Reading a Nanobody Interface on a Response Regulator, One Replacement at a Time

The target is a response regulator from an Acidimicrobiia bacterium; the sequence shown may be one domain of it.

Target sequence: MEAADQSLMNAAPLVLVIEDSPVVQHLLRATLTPMGVGLLFAGDGETGLELARAHVPEVITLDIGLPGINGWGVLAEVRSAPATAGIGVIVLTAHVQKSMEIAAVEGGADGFITKPFRPQDLRAEVGGLLDRRSVFAPIS

Starting nanobody, numbered sequentially along the chain: QVQLQESGGGLVQPGGSLRLSCAASGSISSLRSIGWYRQPPGKQREWVATIRRGGGLTYADSVKGRFAISRDNAKNTVYLQMNDLKPEDTAVYYCNALLGSRFSWGQGTQVTVSS

Backbone model:
């Protein structure tokens, strides 16, 4: 019982989804669940920052179009605090302009995906960040 | 299923100290973190502090420098040392655990800071 439980504690990475649309949250859950990651969801930037600080996920998927504190503000806060600065951040946006991609990179995002997205593209971005975040962890 | 039991709440004067305990029992195999939330009178529940299974500590800005979270792994118990308590710290304090992707909550313990 305890031994099997211990191995699970060491295995699954945590992904935080910051997205205000319940429909898009449901799509993101369906897209990411097959990867075997732990998932947390926040419906606004303030809740997202709270969860990021409390649990320090390996990856955040961040919708820039959040109400209230906008997604750029969330990215800035994640990068400014030492405890969260290393989290992998993938920006999601409905805007396809090159200026949005440039803003994401300059803001410190590790990935950028436009909506609508293909599930495999999001999984590839998340998986790529999870692999890079573990490059000096266990040798496979 | 994990069970969380808080203790250590009470009445204290401003500037005083209290130590809260959260004992975790049951199945903790997927435990990622244990922490504290609080609900002040008439307000929404807010995050206070978390200790992650790897030992990392994080605190809400309003308590940083005054509160300290710690863990006794032998007892599966997490503590919240609360120093320099202020009237605005008055709240029901809840222990909270993240297991896999799901939260588990304790029943809460009342902390009242009043002269």
């Amino acid at each position: 019982m305890e031994a099997a439980d211990q191995s699970l504690m060491n295995a699954a990475p945590l992904v935080l989804v910051i997205e205000d649309s319940p429909v898009v949250q449901h799509l993101l859950r369906a897209t990411l669940t097959p990867m075997g990651v732990g998932l947390l969801f926040a419906g606004d930037g303030e809740t997202g920052l709270e969860l990021a600080r409390a649990h320090v996920p390996e990856v955040i998927t961040l919708d820039i179009g959040l109400p209230g504190i906008n997604g750029w503000g969330v990215l800035a806060e994640v990068r400014s605090a030492p405890a969260t600065a290393g989290i992998g951040v993938i920006v999601l946006t409905a805007h396809v302009q090159k200026s949005m991609e440039i803003a994401a990179v300059e803001g410190g995002a590790d990935g950028f995906i436009t909506k609508p997205f293909r599930p495999q593209d999001l999984r590839a971005e998340v998986g790529g960040l999870l692999d890079r975040r573990s490059v000096f962890a266990p040798i496979s | 299923q994990v069970q969380l039991q808080e203790s250590g709440g009470g009445l204290v004067q401003p500037g005083g100290s209290l130590r809260l305990s959260c004992a975790a029992s049951g199945s903790i195999s997927s435990l990622r973190s244990i922490g504290w939330y609080r609900q002040p009178p008439g307000k929404q529940r807010e995050w206070v502090a978390t200790i992650r299974r790897g030992g990392g500590l994080t605190y809400a800005d309003s308590v940083k420098g005054r509160f300290a979270i710690s863990r006794d792994n032998a007892k599966n118990t997490v503590y919240l040392q609360m120093n320099d308590l202020k009237p605005e710290d008055t709240a029901v304090y809840y222990c909270n655990a993240l297991l896999g992707s799901r939260f588990s909550w304790g029943q809460g313990t009342q902390v009242t800071v009043s002269s």

Every structure and every binding outcome described here is a model's prediction, and none of it should be read as an experimental finding.

The first mutant carries Ser101→Leu in CDR3. In the parent, meaning the best design so far, the Ser101 side chain hydrogen-bonds to the backbone of the target's Leu39 and packs against that residue. If Ser101→Leu is engineered into this binder, the target is predicted to find it a much looser partner, so the parent stands. The model settles on no reliable pose, so new contacts cannot be read. A likely reason is that leucine's nonpolar side chain cannot make the hydrogen bond that serine makes.

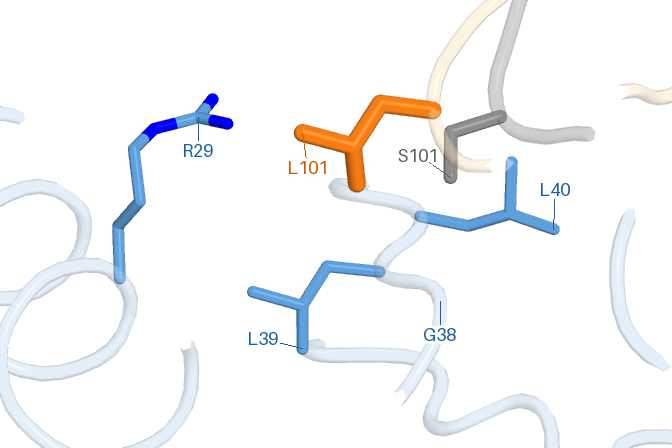
Close-up of Ser101→Leu, with the old side chain gray, the new one orange and the target's Arg29, Gly38, Leu39 and Leu40 blue. Dashes in these pictures mark polar contacts in a single prediction; the description keeps to bonds found in a majority of the models.

The next mutant combines Ser27→Asn in CDR1 with Arg53→Leu in CDR2. Ser27 has no steady contact with the target, while the binder's Arg53 packs on the target's Met9. According to the prediction, the double mutant binds the target worse than the parent, which is kept. The binder shifts on the surface, and Leu53 now rests on Asn10. Arg52 gains a salt bridge with Glu58 and a hydrogen bond to the backbone of Val56, but Arg32 and Thr58 lose their hydrogen bonds to the backbones of Ala12 and Arg53. Those losses may outweigh the gains; the trial cannot say which replacement matters more.

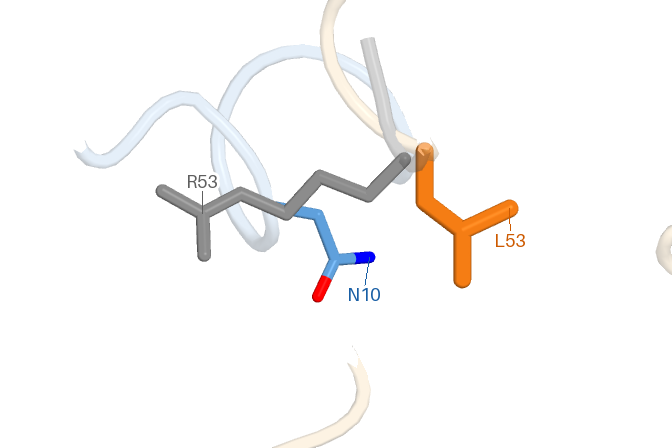
Close-up of Arg53→Leu near the target's Asn10, with the old binder laid onto the new pose.

Ser27→Thr is then tried alone, at the CDR1 position that has no steady target contact. The Ser27→Thr mutant binds the target far worse, by the model's estimate, and the parent is unchanged. No dependable pose comes with it. Threonine is also small and polar, and the contacts offer no explanation for so large a drop.

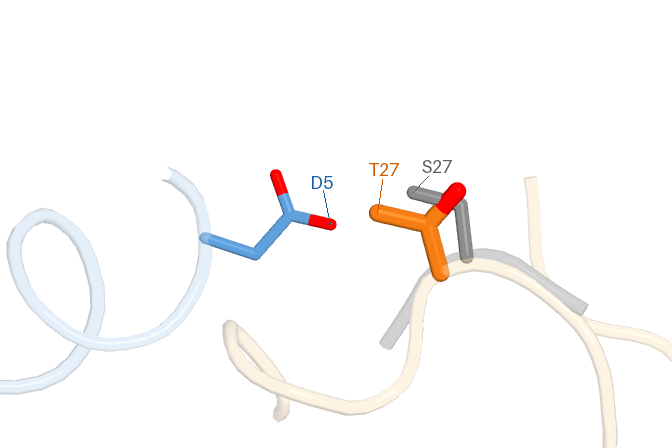
Close-up of Ser27→Thr near the target's Asp5, with the mutant laid onto the earlier design's pose.

Another mutant carries Arg53→Asp, replacing the CDR2 arginine that packs on Met9. This binder is predicted to underperform the parent by a wide margin, and it is set aside. Its pose is too uncertain to interpret. Aspartate is short and negatively charged, so it probably cannot replace the long hydrocarbon stretch that arginine lays against methionine.

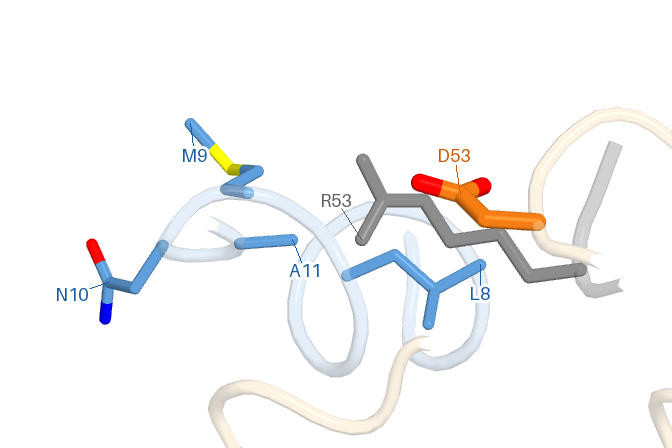
Close-up of Arg53→Asp with the target's Leu8, Met9, Asn10 and Ala11.

Two glycines are replaced together: Gly54→Asn in CDR2 and Gly100→Phe in CDR3. Gly54 makes no steady contact, and Gly100 only brushes Leu14. Status of the pair: predicted affinity improved over the parent, so both replacements are carried forward. Phe100 packs on Ala12, Val37 and Gly38, whereas Asn54 still has no steady contact. Arg32 exchanges its hydrogen bond to the backbone of Ala12 for bonds to the backbones of His55 and Val56, plus a salt bridge with Glu58. The aromatic ring's new nonpolar contact is a plausible source of the gain, but the two replacements are never separated.

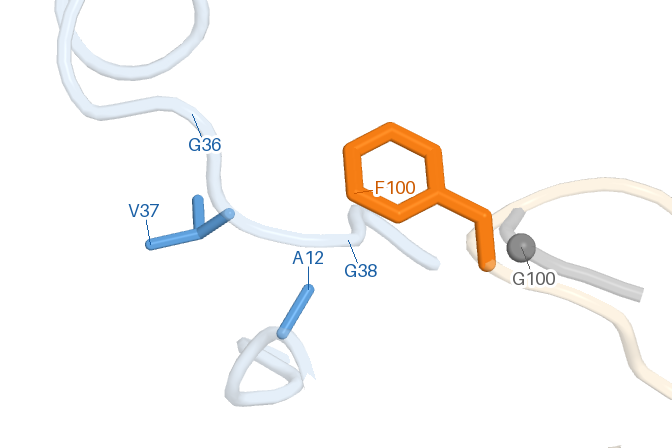
Close-up of Gly100→Phe with the target's Ala12, Gly36, Val37 and Gly38.

In the new parent, Leu99→Glu changes a CDR3 leucine that has no steady target contact. If Leu99→Glu is engineered into this binder, the target should, by prediction, find it a tighter partner, and the glutamate is carried forward. Glu99 only grazes Gln6 and Asn10. Arg32 returns to the backbone of Ala12, giving up its bonds to the backbones of His55 and Val56, and the binder's Arg53 loses one to the backbone of Asn10. A charged side chain may simply suit this polar, lightly contacted spot better than leucine does.

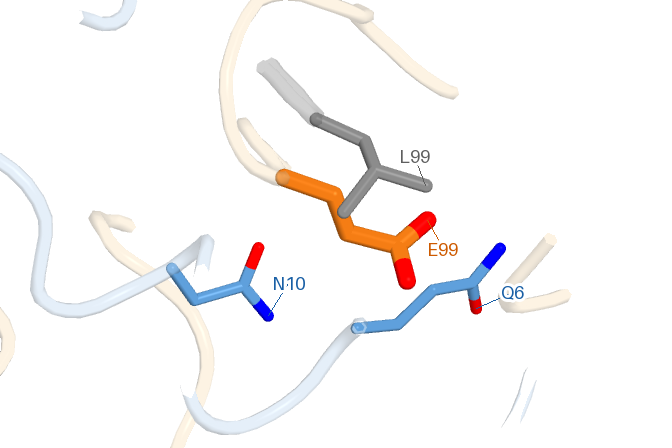
Close-up of Leu99→Glu with the target's Gln6 and Asn10.

Another double mutant joins Arg52→Thr in CDR2 to Leu98→Val in CDR3. Arg52 packs on His55 and Val56, and Leu98 packs on Leu40 and His55. According to the prediction, this mutant binds the target far worse than the parent, which remains in place. No trustworthy pose is available. Both replacements shorten side chains that rest on His55, so lost packing is a reasonable suspect, though the blame cannot be divided.

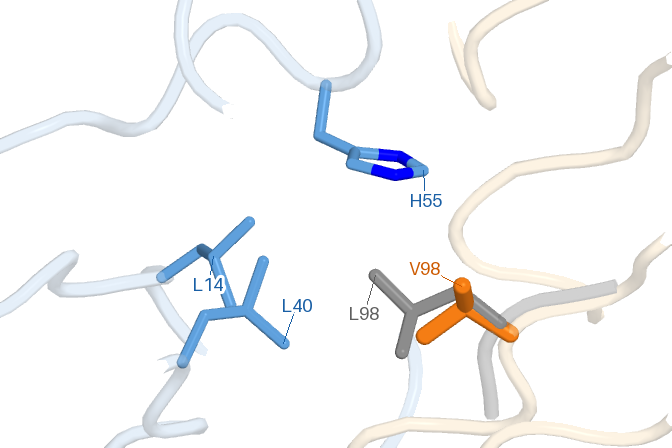
Close-up of Leu98→Val with the target's Leu14, Leu40 and His55, the mutant laid onto the earlier design's pose.

Thr58→Asn alters a CDR2 side chain that hydrogen-bonds to the backbone of the target's Arg53. The Thr58→Asn mutant binds the target about equally, the model suggests, and the parent is retained. Asn58 gives up that bond for light contacts with Arg53, Ala54, Val56 and Ala83, while the binder's Arg53 no longer packs on Ala11. The broader, weaker contact may roughly offset what is lost.

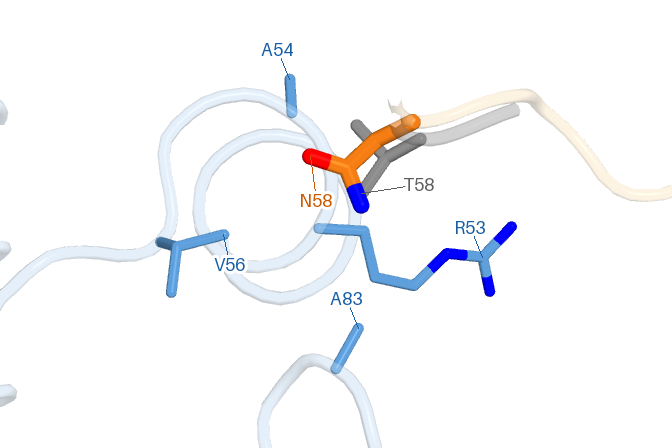
Close-up of Thr58→Asn with the target's Arg53, Ala54, Val56 and Ala83.

Arg53→Asp now returns in the changed parent, where the binder's Arg53 packs on Ala11. This mutant is predicted to fall far short of the parent, which stays. Asp53 still packs on Ala11, but the binder shifts: the backbone of Ser30 loses its hydrogen bond to Asn10, and Thr58 loses its bond to the backbone of the target's Arg53. Arg32 gains a bond to the backbone of Pro13, apparently too little to compensate. Reversing the charge may be what disturbs the fit.

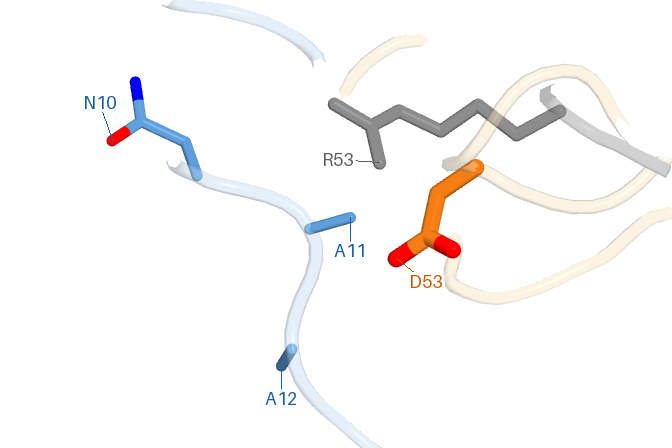
Close-up of Arg53→Asp with the target's Asn10, Ala11 and Ala12.

Ser101→Met revisits the CDR3 serine whose side chain hydrogen-bonds to the backbone of Leu39. Status of Ser101→Met: predicted affinity diminished versus the parent, which is kept. Met101 has no steady contact with the target. Methionine is longer but nonpolar, so the missing hydrogen bond is again the likely cost.

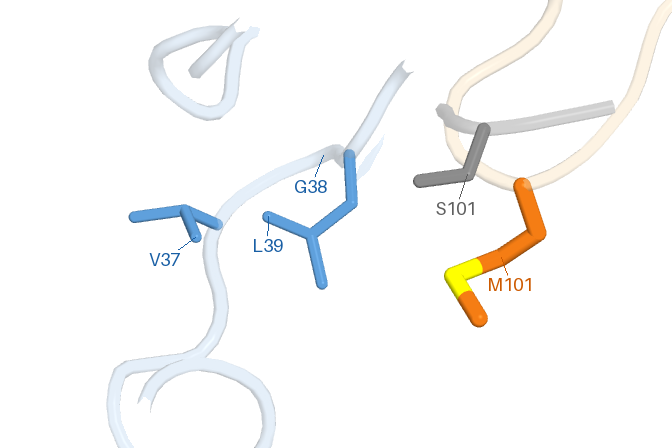
Close-up of Ser101→Met with the target's Val37, Gly38 and Leu39.

Arg52→Tyr replaces the CDR2 arginine that packs on His55 and Val56. If Arg52→Tyr is engineered into this binder, the target is expected to find it a much looser partner, and the parent stands. The model gives no firm pose. Tyrosine has neither arginine's positive charge nor its flexible length, which may explain the loss.

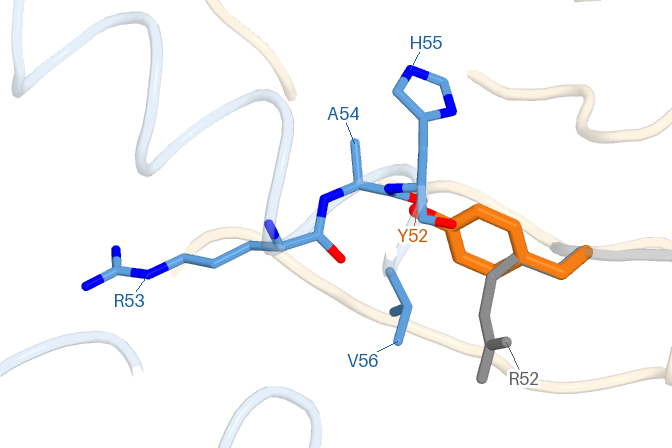
Close-up of Arg52→Tyr with the target's Arg53, Ala54, His55 and Val56, the mutant laid onto the earlier design's pose.

Thr50→Ser trims a CDR2 side chain that packs on Ala54. According to the prediction, the Thr50→Ser mutant binds the target worse than the parent, so threonine stays. Ser50 still packs on Ala54, and Arg32 gains a hydrogen bond to the backbone of Met9, but Phe100 loses its packing on Ala12. Serine lacks threonine's methyl group, and that smaller nonpolar surface may account for the drop.

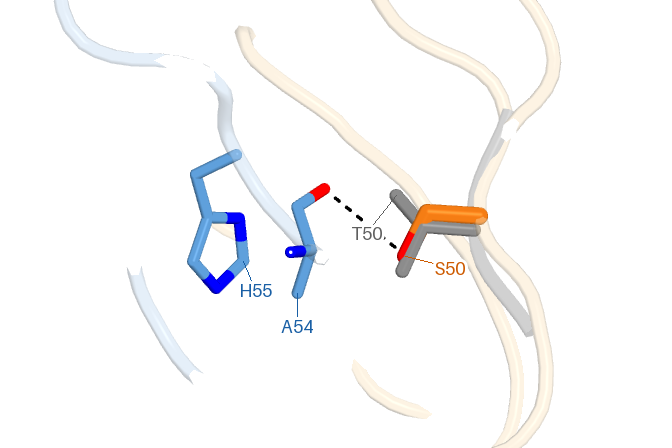
Close-up of Thr50→Ser with the target's Ala54 and His55.

Arg53→Trp puts a large aromatic side chain at the CDR2 position that packs on Ala11. The Arg53→Trp mutant probably binds the target about equally, on the model's evidence, and is not carried forward. Trp53 makes only slight contact with Ala11, while Arg32 gains a bond to the backbone of Val56 and Leu98 packs on Leu14. These gains may balance the weaker contact at position 53.

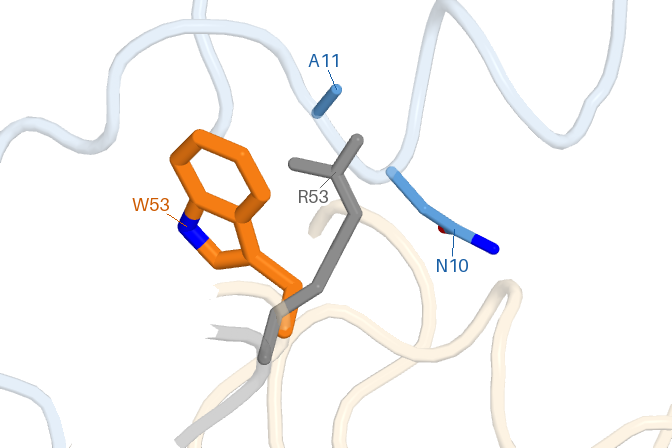
Close-up of Arg53→Trp with the target's Asn10 and Ala11.

Ser30→His changes a CDR1 residue whose backbone hydrogen-bonds to Asn10. This binder is predicted to match the parent, which is retained. The backbone bond survives, and the His30 side chain adds packing and a hydrogen bond to Ser7. Phe100, however, loses its packing on Ala12, which may cancel the benefit.

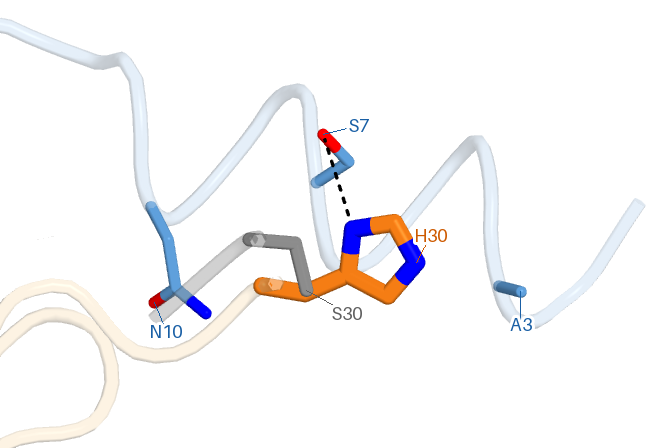
Close-up of Ser30→His with the target's Ala3, Ser7 and Asn10.

Arg52→Lys in CDR2 is paired with Phe100→Tyr in CDR3. Arg52 packs on His55 and Val56; Phe100 packs on Met9, Ala12, Gly36, Val37 and Gly38, and its backbone hydrogen-bonds to Asn10. Status of the pair: predicted affinity greatly diminished versus the parent, which stays. Lys52 keeps only His55. Tyr100 keeps the backbone bond and adds a side-chain bond to the backbone of Val37, but no longer packs on Ala12 or Gly36. Lost packing may outweigh the added bond, though the two replacements cannot be judged separately.

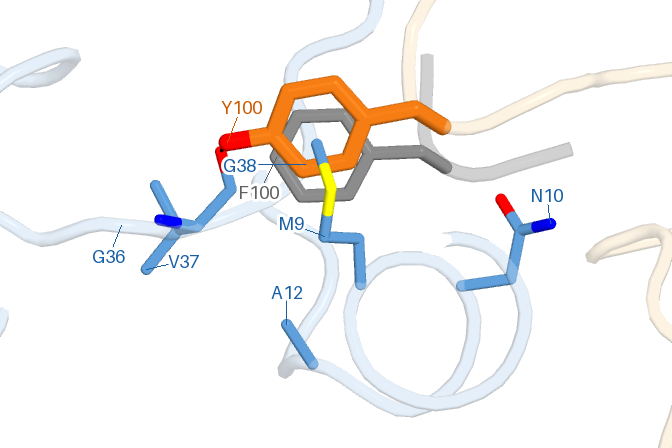
Close-up of Phe100→Tyr with the target's Met9, Asn10, Ala12, Gly36, Val37 and Gly38.

Arg32→Trp replaces the CDR1 arginine that hydrogen-bonds to the backbone of Ala12 and packs on Leu14. If Arg32→Trp is engineered into this binder, the target is predicted to find it a looser partner, and arginine stays. Trp32 packs widely, on Ala12, Pro13, Leu14, Gly36, Val37 and Gly38. Yet the binder shifts, and the backbone bonds from Ser30 to Asn10 and from Trp47 to Glu50 disappear, as does Thr50's packing on Ala54. The bulky ring probably gains its contacts at the expense of these others.

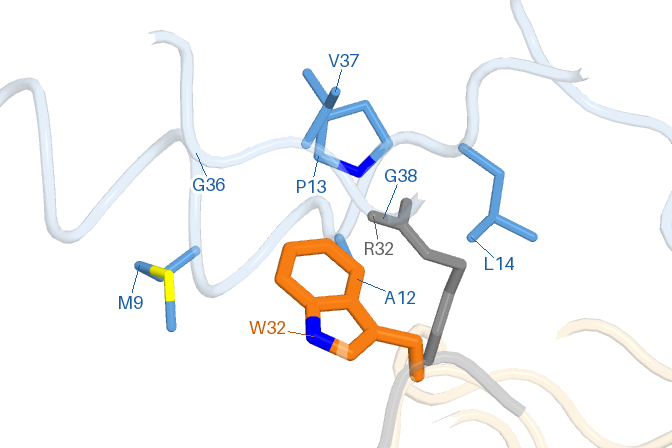
Close-up of Arg32→Trp with the target's Met9, Ala12, Pro13, Leu14, Gly36, Val37 and Gly38, the old binder laid onto the new pose.

Leu57→Ile exchanges two nonpolar side chains of equal size in CDR2, at a position with no steady target contact. According to the prediction, the Leu57→Ile mutant binds the target better than the parent, and isoleucine is carried forward. Ile57 also makes no steady contact, and the packing of the binder's Arg53 on Ala11 and of Phe100 on Ala12 is lost. The contacts do not explain the improvement.

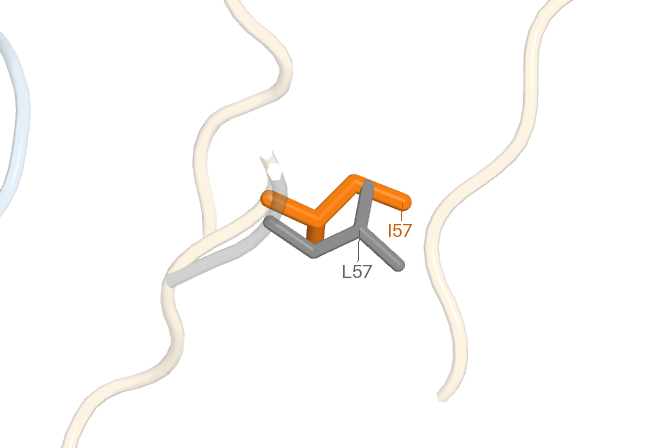
Close-up of Leu57→Ile, with no target residue close enough to be drawn.

Tyr59→Thr in CDR2 is combined with Leu98→Glu in CDR3. The backbone of Tyr59 hydrogen-bonds to the target's Arg53, and Leu98 packs on Leu40 and His55. The double mutant binds the target far worse, in the model's judgment, so the parent remains. It has no reliable pose. A charged glutamate is a poor match for nonpolar Leu40, but the contribution of Tyr59→Thr is unknown.

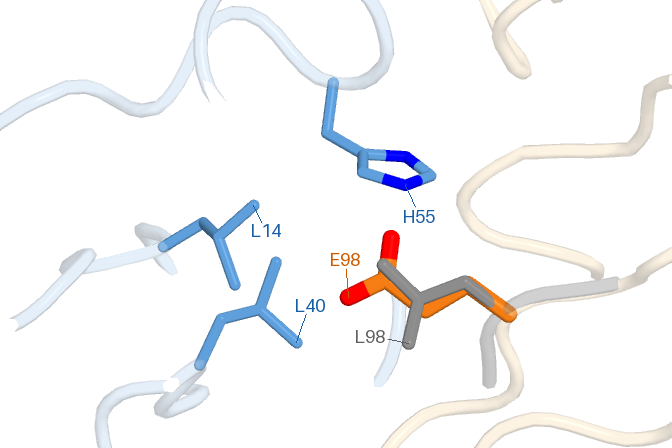
Close-up of Leu98→Glu with the target's Leu14, Leu40 and His55, the mutant laid onto the earlier design's pose.

The overall best design therefore carries Gly54→Asn, Leu57→Ile, Leu99→Glu and Gly100→Phe, and is predicted to bind far better than the starting nanobody.

Best design: QVQLQESGGGLVQPGGSLRLSCAASGSISSLRSIGWYRQPPGKQREWVATIRRNGGITYADSVKGRFAISRDNAKNTVYLQMNDLKPEDTAVYYCNALEFSRFSWGQGTQVTVSS

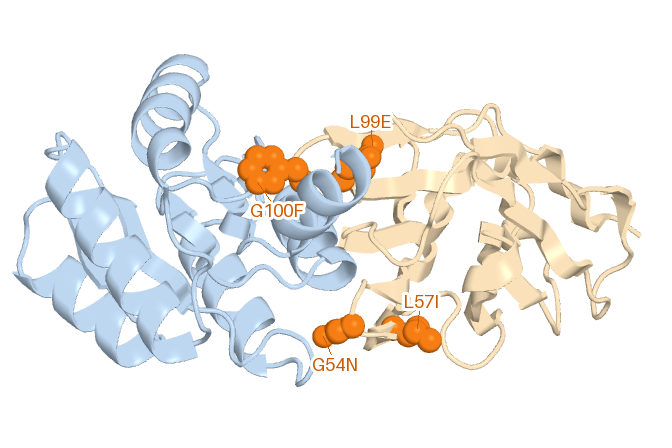
The whole complex, with the target pale blue, the binder pale orange and the side chains that differ from the start shown as orange spheres.

What this target wants, as far as the predictions show, is a binder that fits three stretches at once: Met9 to Leu14, Gly36 to Leu40, and Glu50 to Val56. They favor a small, hydrogen-bonding serine at 101, since both nonpolar substitutes fare worse. They favor arginine at 32 over a broad tryptophan, and threonine at 50 over serine. At 52 they favor arginine: tyrosine alone is much worse, and threonine and lysine fail in combinations. An aromatic residue at 100 looks useful, with phenylalanine the safer choice, though it was never tested alone. Leucine at 98 suits the patch formed by Leu40 and His55, but both of its substitutes came with partners.

Other positions are more tolerant. Position 53 accepts arginine or tryptophan, but aspartate is strongly disfavored. Asparagine at 58 and histidine at 30 change little. Away from steady contact, glutamate at 99 and isoleucine at 57 are favored, while threonine at 27 is not, so a residue that touches nothing can still matter. The main things to avoid are a negative charge at 53, nonpolar side chains at 101, and added bulk that shifts the binder and breaks contacts elsewhere.